User: Which surface of the target does this nanobody cover? The target is a DUF370 domain-containing protein from Clostridium.

Target sequence: MSKFLNIGSDNYISVNKVVVITQPSSAPIKRIIQKTKGNELIDCTKGRKMLSVIFTKDNKVILSPVNKQTLNKRLECLKNKL

Starting nanobody: QVQLVETGGGLVQAGGSLRLSCAASGNTSNIDIMGWFRQAPGKQRELVAAIDRDGSTDYADSVKGRFTISRDNTKGSVYLQMNSLKPEDTAVYYCAAFQISRGRPATFYWGRGTQVTVSS

Predicted structure:
Amino acid sequence: MSKFLNIGSDNYISVNKVVVITQPSSAPIKRIIQKTKGNELIDCTKGRKMLSVIFTKDNKVILSPVNKQTLNKRLECLKNKL
Amino acid sequence: QVQLVETGGGLVQAGGSLRLSCAASGNTSNIDIMGWFRQAPGKQRELVAAIDRDGSTDYADSVKGRFTISRDNTKGSVYLQMNSLKPEDTAVYYCAAFQISRGRPATFYWGRGTQVTVSS
């Protein structure tokens, strides 16, 4: 069964699509966000502060209002519940 | 169509040093950002260091002052000098490249990884 990660604002992403979760605080990561085309950039912040950036296997860049540490803990819990 | 190959991993005592290298081949034009990520057993992959074409860098807090990323834009290579290694640095280290071109979707490329093991 596919498992889904809660990334805030009632948004979920399939766990198996997540490659890495990072934060938008550095110039290289900000450059990635700015240069990602509109249909490849998925903004799930719903006006809240952007606290994490998710890179996926299908080359999407997802913006989340949930911080990196929280998302990683959620992901670990989902993978460990086999 | 970019292939990334990491070298330089291995077993080292705590306090030691390693230098990782990553060579890019294939269609390497417009690789804007290169970096190193790592994944320890049972953990998620995390950013270690990134460097863009202009030389701007980012480091994980846990490695600042100990690790240095550098880049050879001519060769399409990226390097990670790892000093003062700790057992918690034990992980598979992955090279990554983010290819960004005007008018094209961004594409992430990942290497197969190289194991770094730091014994206490």

Model: It covers a helical stretch with nonpolar P28 and I32 beside positively charged R31 and K35, and a strand surface including V19, V20, F55 and N59. The binder's CDR1 and CDR2 meet the helix, CDR3 spans helix and strands, and the framework reaches V19, V20 and a second helix. Numbering is sequential along each chain, not an antibody scheme. Every structure here is predicted, and every binding outcome is inferred from those structures rather than measured.

User: Is binding lower or higher after F98->M in the binder?

Model: Lower, the prediction says. F98 in CDR3 rests against the target's I32, whereas the methionine variant has no reliable placement on the target. A flexible chain may be a poor substitute for a flat ring here. The starting sequence remains the working design.

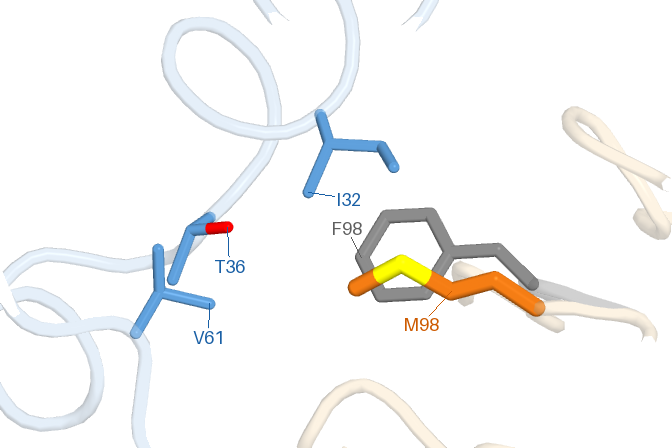
F98->M near the target's I32, T36 and V61, with the old side chain gray, the new one orange and target residues blue. Dashes in these pictures mark polar contacts in a single prediction; some don't hold up in repeat predictions, and the text doesn't count them.

User: Does F108->L disrupt the binder's association with the target?

Model: No, predicted association is essentially unaffected. F108 in CDR3 lies against the target's F55 and V61, and its backbone hydrogen-bonds to N59. Leucine retains only the F55 contact, which suggests that a smaller hydrophobic side chain suffices. With no gain, the edit is not kept.

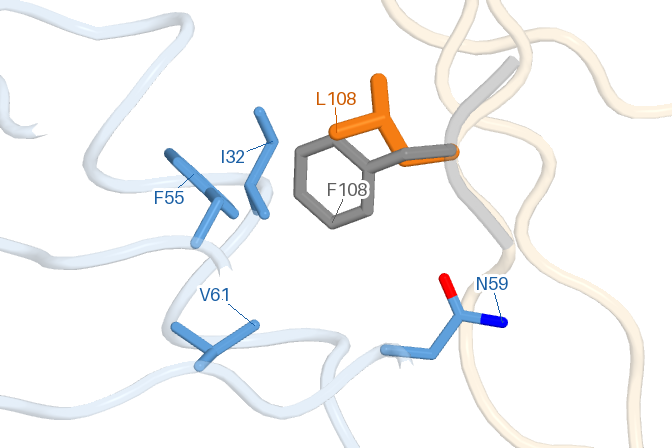
F108->L beside the target's I32, F55, N59 and V61.

User: Would ordering D32->W + S56->I + F98->Y give me a better binder than I have now?

Model: No, a worse one is predicted. Before the edits, D32 in CDR1 forms salt bridges with the target's R31 and K35, S56 in CDR2 grazes A27 and P28, and F98 meets I32. Afterwards, no dependable complex emerges. Losing the acid could hurt, but this trial cannot separate the edits, and all are dropped.

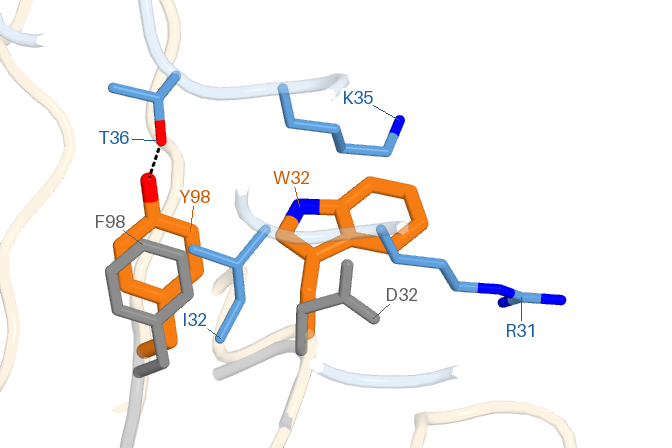
F98->Y and D32->W with the target's R31, I32, K35 and T36.

User: Does R53->I + S56->N + T57->I leave binding unchanged?

Model: No, predicted binding goes up, and this becomes the working design. All three sit in CDR2. Position 53 goes from no steady contact to brushing the target's R31, N56 settles against A27 where serine only grazed it, and position 57 still skims P28. Closer packing or removing a positive charge near R31 might help, but neither is tested alone.

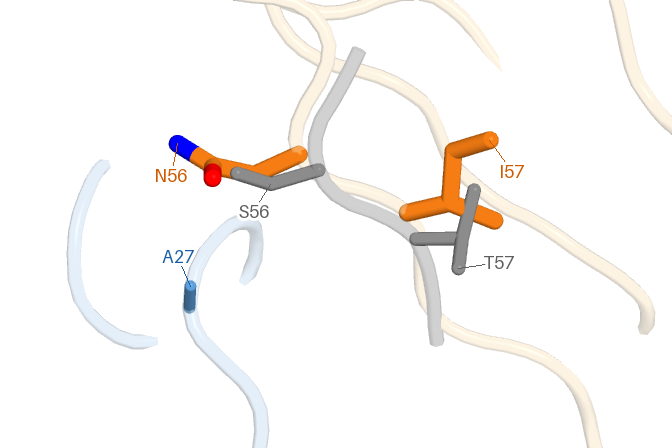
S56->N and T57->I near the target's A27.

User: Is the D58->V variant a stronger binder?

Model: Yes, it is modelled as stronger, and the edit is kept. D58 in CDR2 hydrogen-bonds to the target's S26 and lies against S26 and P28. Valine gives up that bond but retains the packing, while the binder's A106 gains a backbone hydrogen bond to the target's N59. A nonpolar group probably suits the proline ring better than a charge that must shed water.

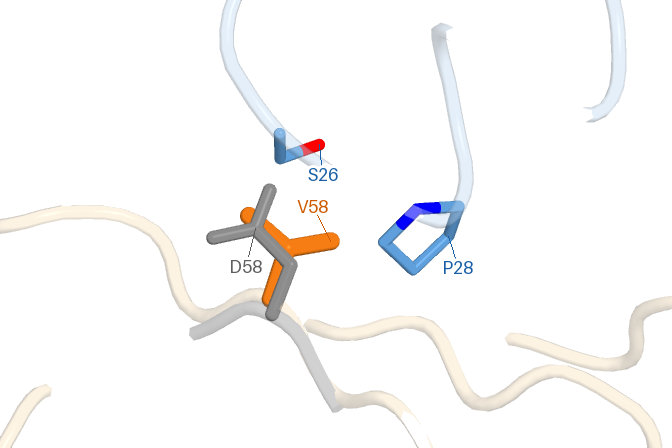
D58->V against the target's S26 and P28.

User: What is the expected binding outcome of I33->V?

Model: Probably much improved binding, so V33 joins the working design. I33 in CDR1 touches the target's P28, R31 and I32. Valine, one carbon smaller, keeps only I32, and the binder's D52 now rests on P28. Trimming the side chain may let the loops seat more comfortably on the helix, though the contacts alone hardly explain so large a gain.

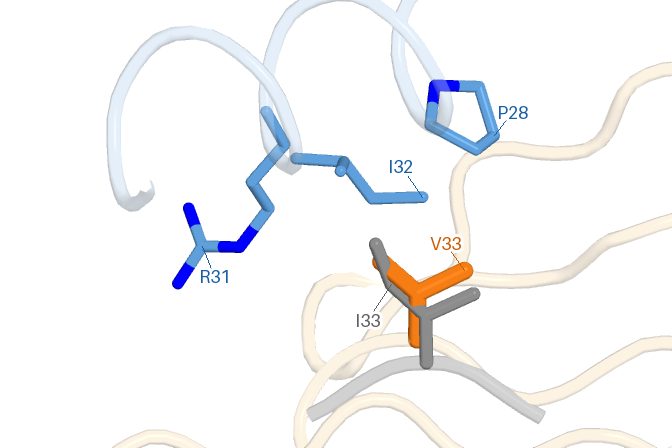
I33->V facing the target's P28, R31 and I32.

User: Is binding lower or higher after D52->W?

Model: Far lower, by prediction. D52 in CDR2 is tucked against the target's P28 and R31, and with tryptophan the binder finds no convincing position. The large ring probably cannot fit there, and the edit also removes a negative charge beside an arginine. D52 stays.

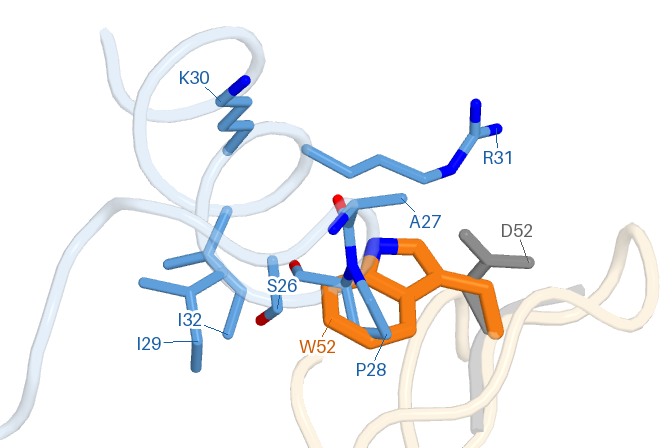
D52->W, with the variant laid onto the earlier design's pose, beside the target's helix around P28, R31 and I32.

User: Does D32->W + N56->G + I100->V disrupt association?

Model: Yes, predicted association is severely disrupted, and none is kept. W32 lies against the target's R31 and K35 but cannot form aspartate's salt bridge to R31. G56 only grazes A27, where asparagine packed, and V100 in CDR3 meets K35 as isoleucine did. Elsewhere, the binder's V33 and A50 gain helix contacts, while T107 loses the target's N59 and W110 loses V20. Both trials containing W32 fare poorly, which makes it suspect without isolating it.

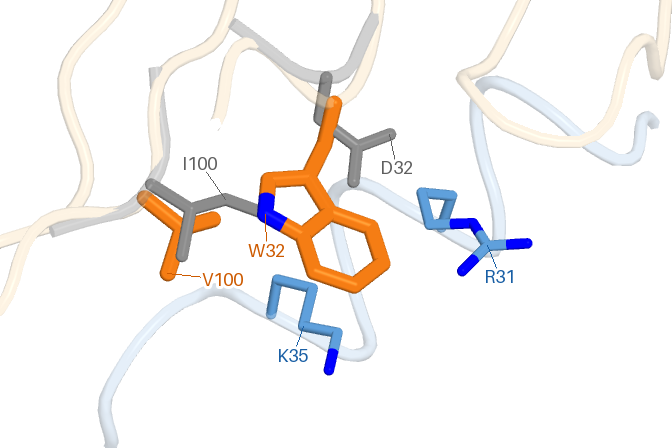
D32->W and I100->V beside the target's R31 and K35.

User: Would ordering F98->H give me a better binder?

Model: No, an equivalent one is predicted. F98 at this stage touches the target's I32 and K35. Histidine keeps I32 and loses K35, while the binder's V33 picks up R31. Since methionine fared worse, a flat ring may matter more here than strong hydrophobicity. The working design is unchanged.

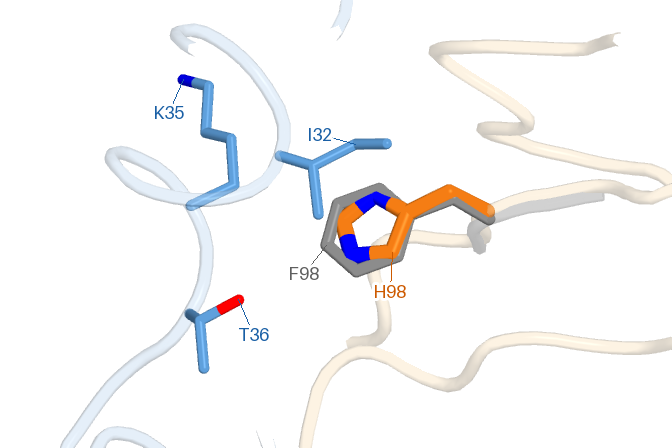
F98->H near the target's I32, K35 and T36.

User: Does N56->R + F98->H + F108->L leave binding unchanged?

Model: No, computed binding goes up, and all three are carried forward. R56 lies on the target's A27 as asparagine did, though its charge comes close to the positive R31. H98 keeps I32 but loses K35, and L108 loses I32 while keeping F55 and the backbone bond to N59. The salt bridge to R31 passes from the binder's D32 to D52, and V33 and A50 gain helix contacts.

H98 and L108 were each neutral alone, which points toward R56, but the combination could be responsible. Nearby binder aspartates may offset the like charges.

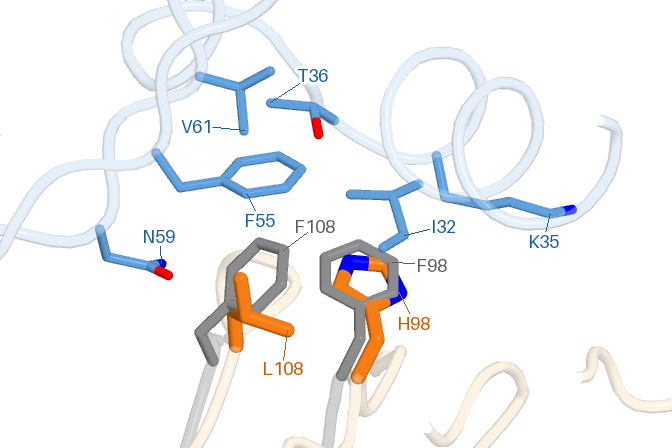
F108->L and F98->H with the target's I32, K35, F55 and N59.

User: Is the I51->N variant a stronger binder?

Model: No, it is predicted to bind about as well. Either residue at this CDR2 position only skims the target's P28. Nearby contacts shuffle: the salt bridge to R31 returns from D52 to D32, the binder's L47 reaches the target's I29, and V33 loses P28. These shifts apparently balance, and I51 stays.

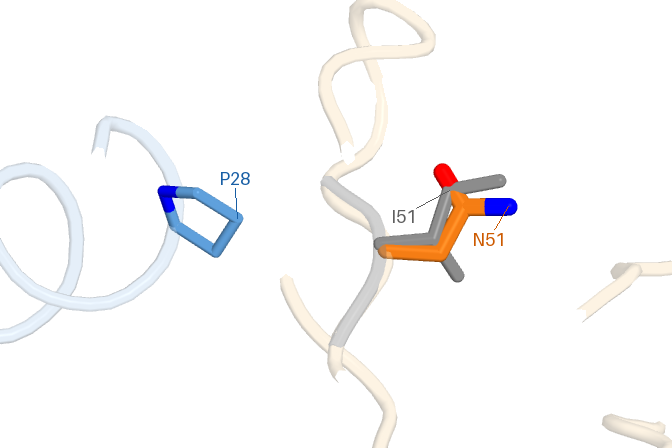
I51->N near the target's P28.

User: What is the expected binding outcome of I57->T?

Model: Probably unchanged binding. This restores the original CDR2 threonine, which brushes the target's P28 as lightly as isoleucine does. That suggests position 57 contributed little to the earlier gain, although its surroundings have since changed. The working design keeps I57.

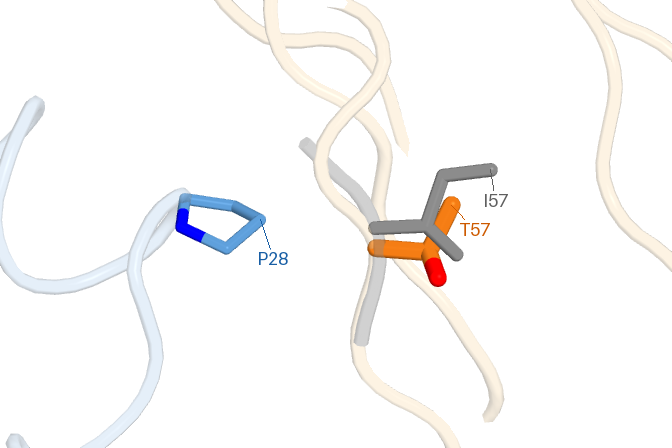
I57->T near the target's P28.

User: Is binding lower or higher after I51->V + I53->Y + L108->P?

Model: Much lower in the prediction, so the set is discarded. I51 and I53 make only glancing contact with the target's P28 and R31, while L108 rests on F55 and bonds through its backbone to N59. The variant has no trustworthy docked arrangement. Proline restricts the backbone and lacks an amide hydrogen, so it could upset that part of CDR3, but the other edits may contribute.

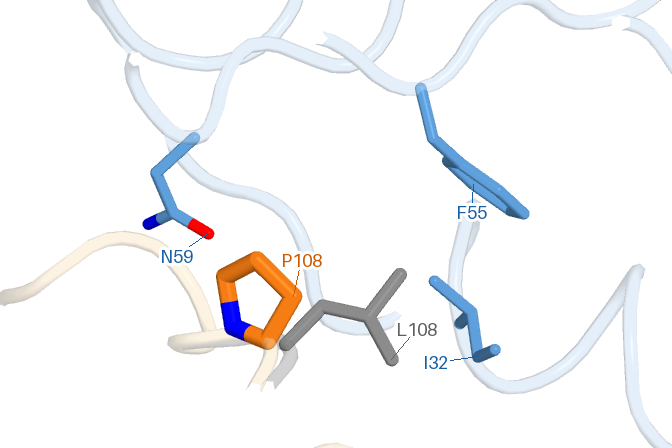
L108->P, with the variant laid onto the earlier design's pose, near the target's I32, F55 and N59.

User: Does V33->M + A50->W + I53->Y disrupt association?

Model: Yes, predicted association suffers badly, and the working design stands. V33 fits against the target's P28, R31 and I32, A50 in CDR2 meets P28, and I53 brushes R31. With all three enlarged, the binder cannot be placed with confidence. Crowding around P28 is plausible, though Y53 appears in the previous poor variant too and cannot be ruled out.

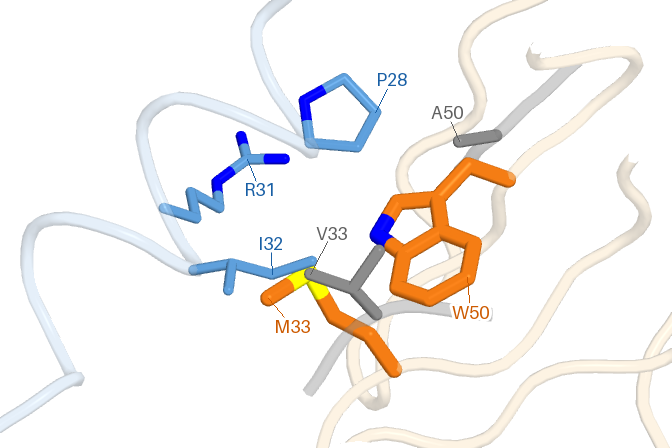
V33->M and A50->W facing the target's P28, R31 and I32.

User: Would ordering I51->M give me a better binder?

Model: No, the prediction is for an equivalent binder. Methionine, like isoleucine and asparagine, scarcely reaches the target's P28, so side-chain chemistry here seems to matter little to the interface. The edit is not adopted.

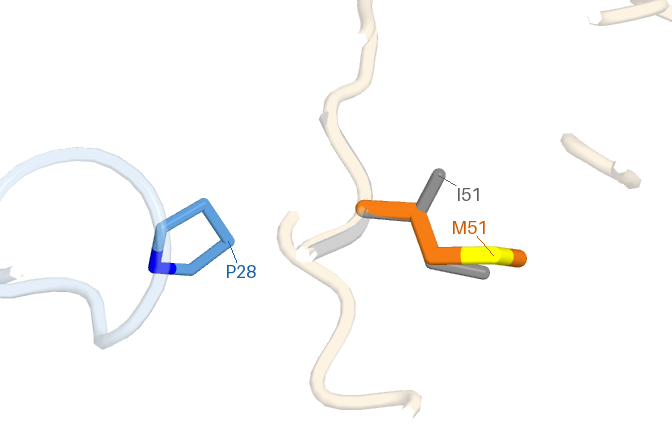
I51->M near the target's P28.

User: Does T28->I in the binder leave binding unchanged?

Model: Yes, unchanged as modelled. This CDR1 position has no steady target contact with either side chain, so the added hydrophobic surface presumably has nothing to pack against. T28 stays.

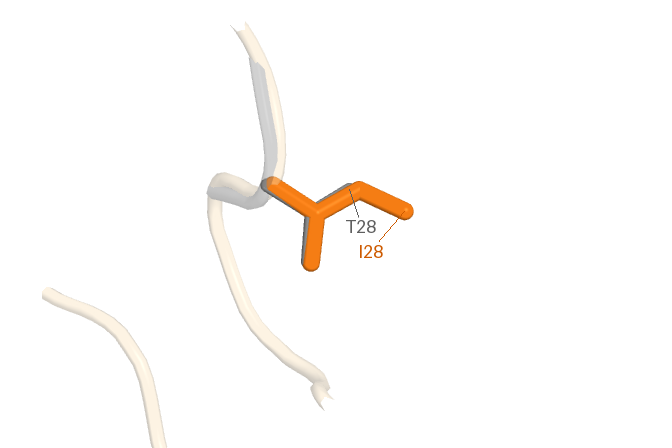
T28->I in the binder, with no target residue close enough to be drawn.

User: Is the V33->M + I100->Y + L108->I variant a stronger binder?

Model: No, it is predicted to be weaker and is not kept. M33 retains the target's I32 but loses valine's contacts with P28 and R31. Y100 meets K35 as isoleucine did, and H98 now touches it too. I108 keeps F55 and adds I32 but lacks the backbone bond to N59. A poorer fit at position 33 would agree with the earlier gain from shrinking it, though no edit is isolated.

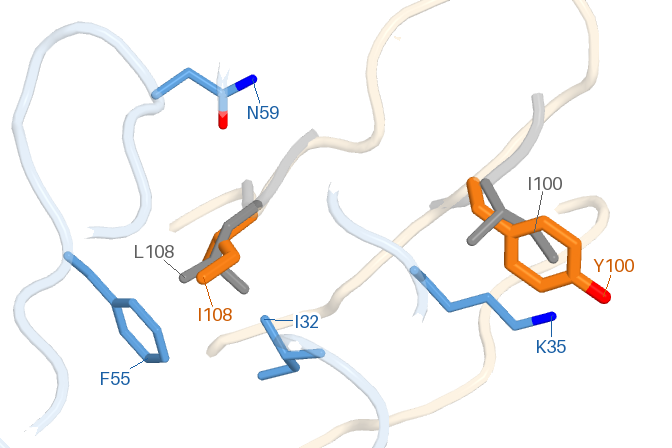
L108->I and I100->Y with the target's I32, K35, F55 and N59.

User: Which design is best overall?

Model: The working design carrying I33->V + R53->I + S56->R + T57->I + D58->V + F98->H + F108->L. It is predicted to bind far better than the start, with a confidently modelled interface.

Final sequence: QVQLVETGGGLVQAGGSLRLSCAASGNTSNIDVMGWFRQAPGKQRELVAAIDIDGRIVYADSVKGRFTISRDNTKGSVYLQMNSLKPEDTAVYYCAAHQISRGRPATLYWGRGTQVTVSS

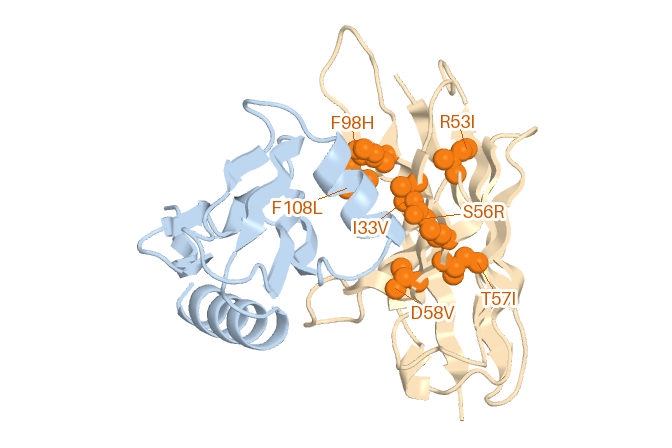
The whole final complex, with the target pale blue, the binder pale orange and side chains that differ from the start as orange spheres.

User: What does this target want from a binder?

Model: The predictions favor compact nonpolar side chains around the target's P28, most clearly valine at binder positions 33 and 58, with the small A50 retained. They favor keeping the binder's D32, D52 and D54 near the target's R31, although which acids form salt bridges varies. Binder position 56 packs on the target's A27 as asparagine or arginine, each adopted only in combination.

In CDR3, they favor phenylalanine or histidine at 98 against the target's I32, and phenylalanine or leucine at 108 against F55. I100 covers the target's K35, and the loop's backbone bonds to N59. In the framework, F37, R45 and W110 cover the target's V19 and V20 patch, and Q44 meets N72, L75 and K79, but no trial edits those positions.

Binder positions 28, 51 and 57 tolerate the edits tried without gain. The predictions argue directly against tryptophan at 52 and methionine at 98. From combined edits only, they also caution against tryptophan at 32 or 50, methionine at 33, tyrosine at 53 and proline at 108.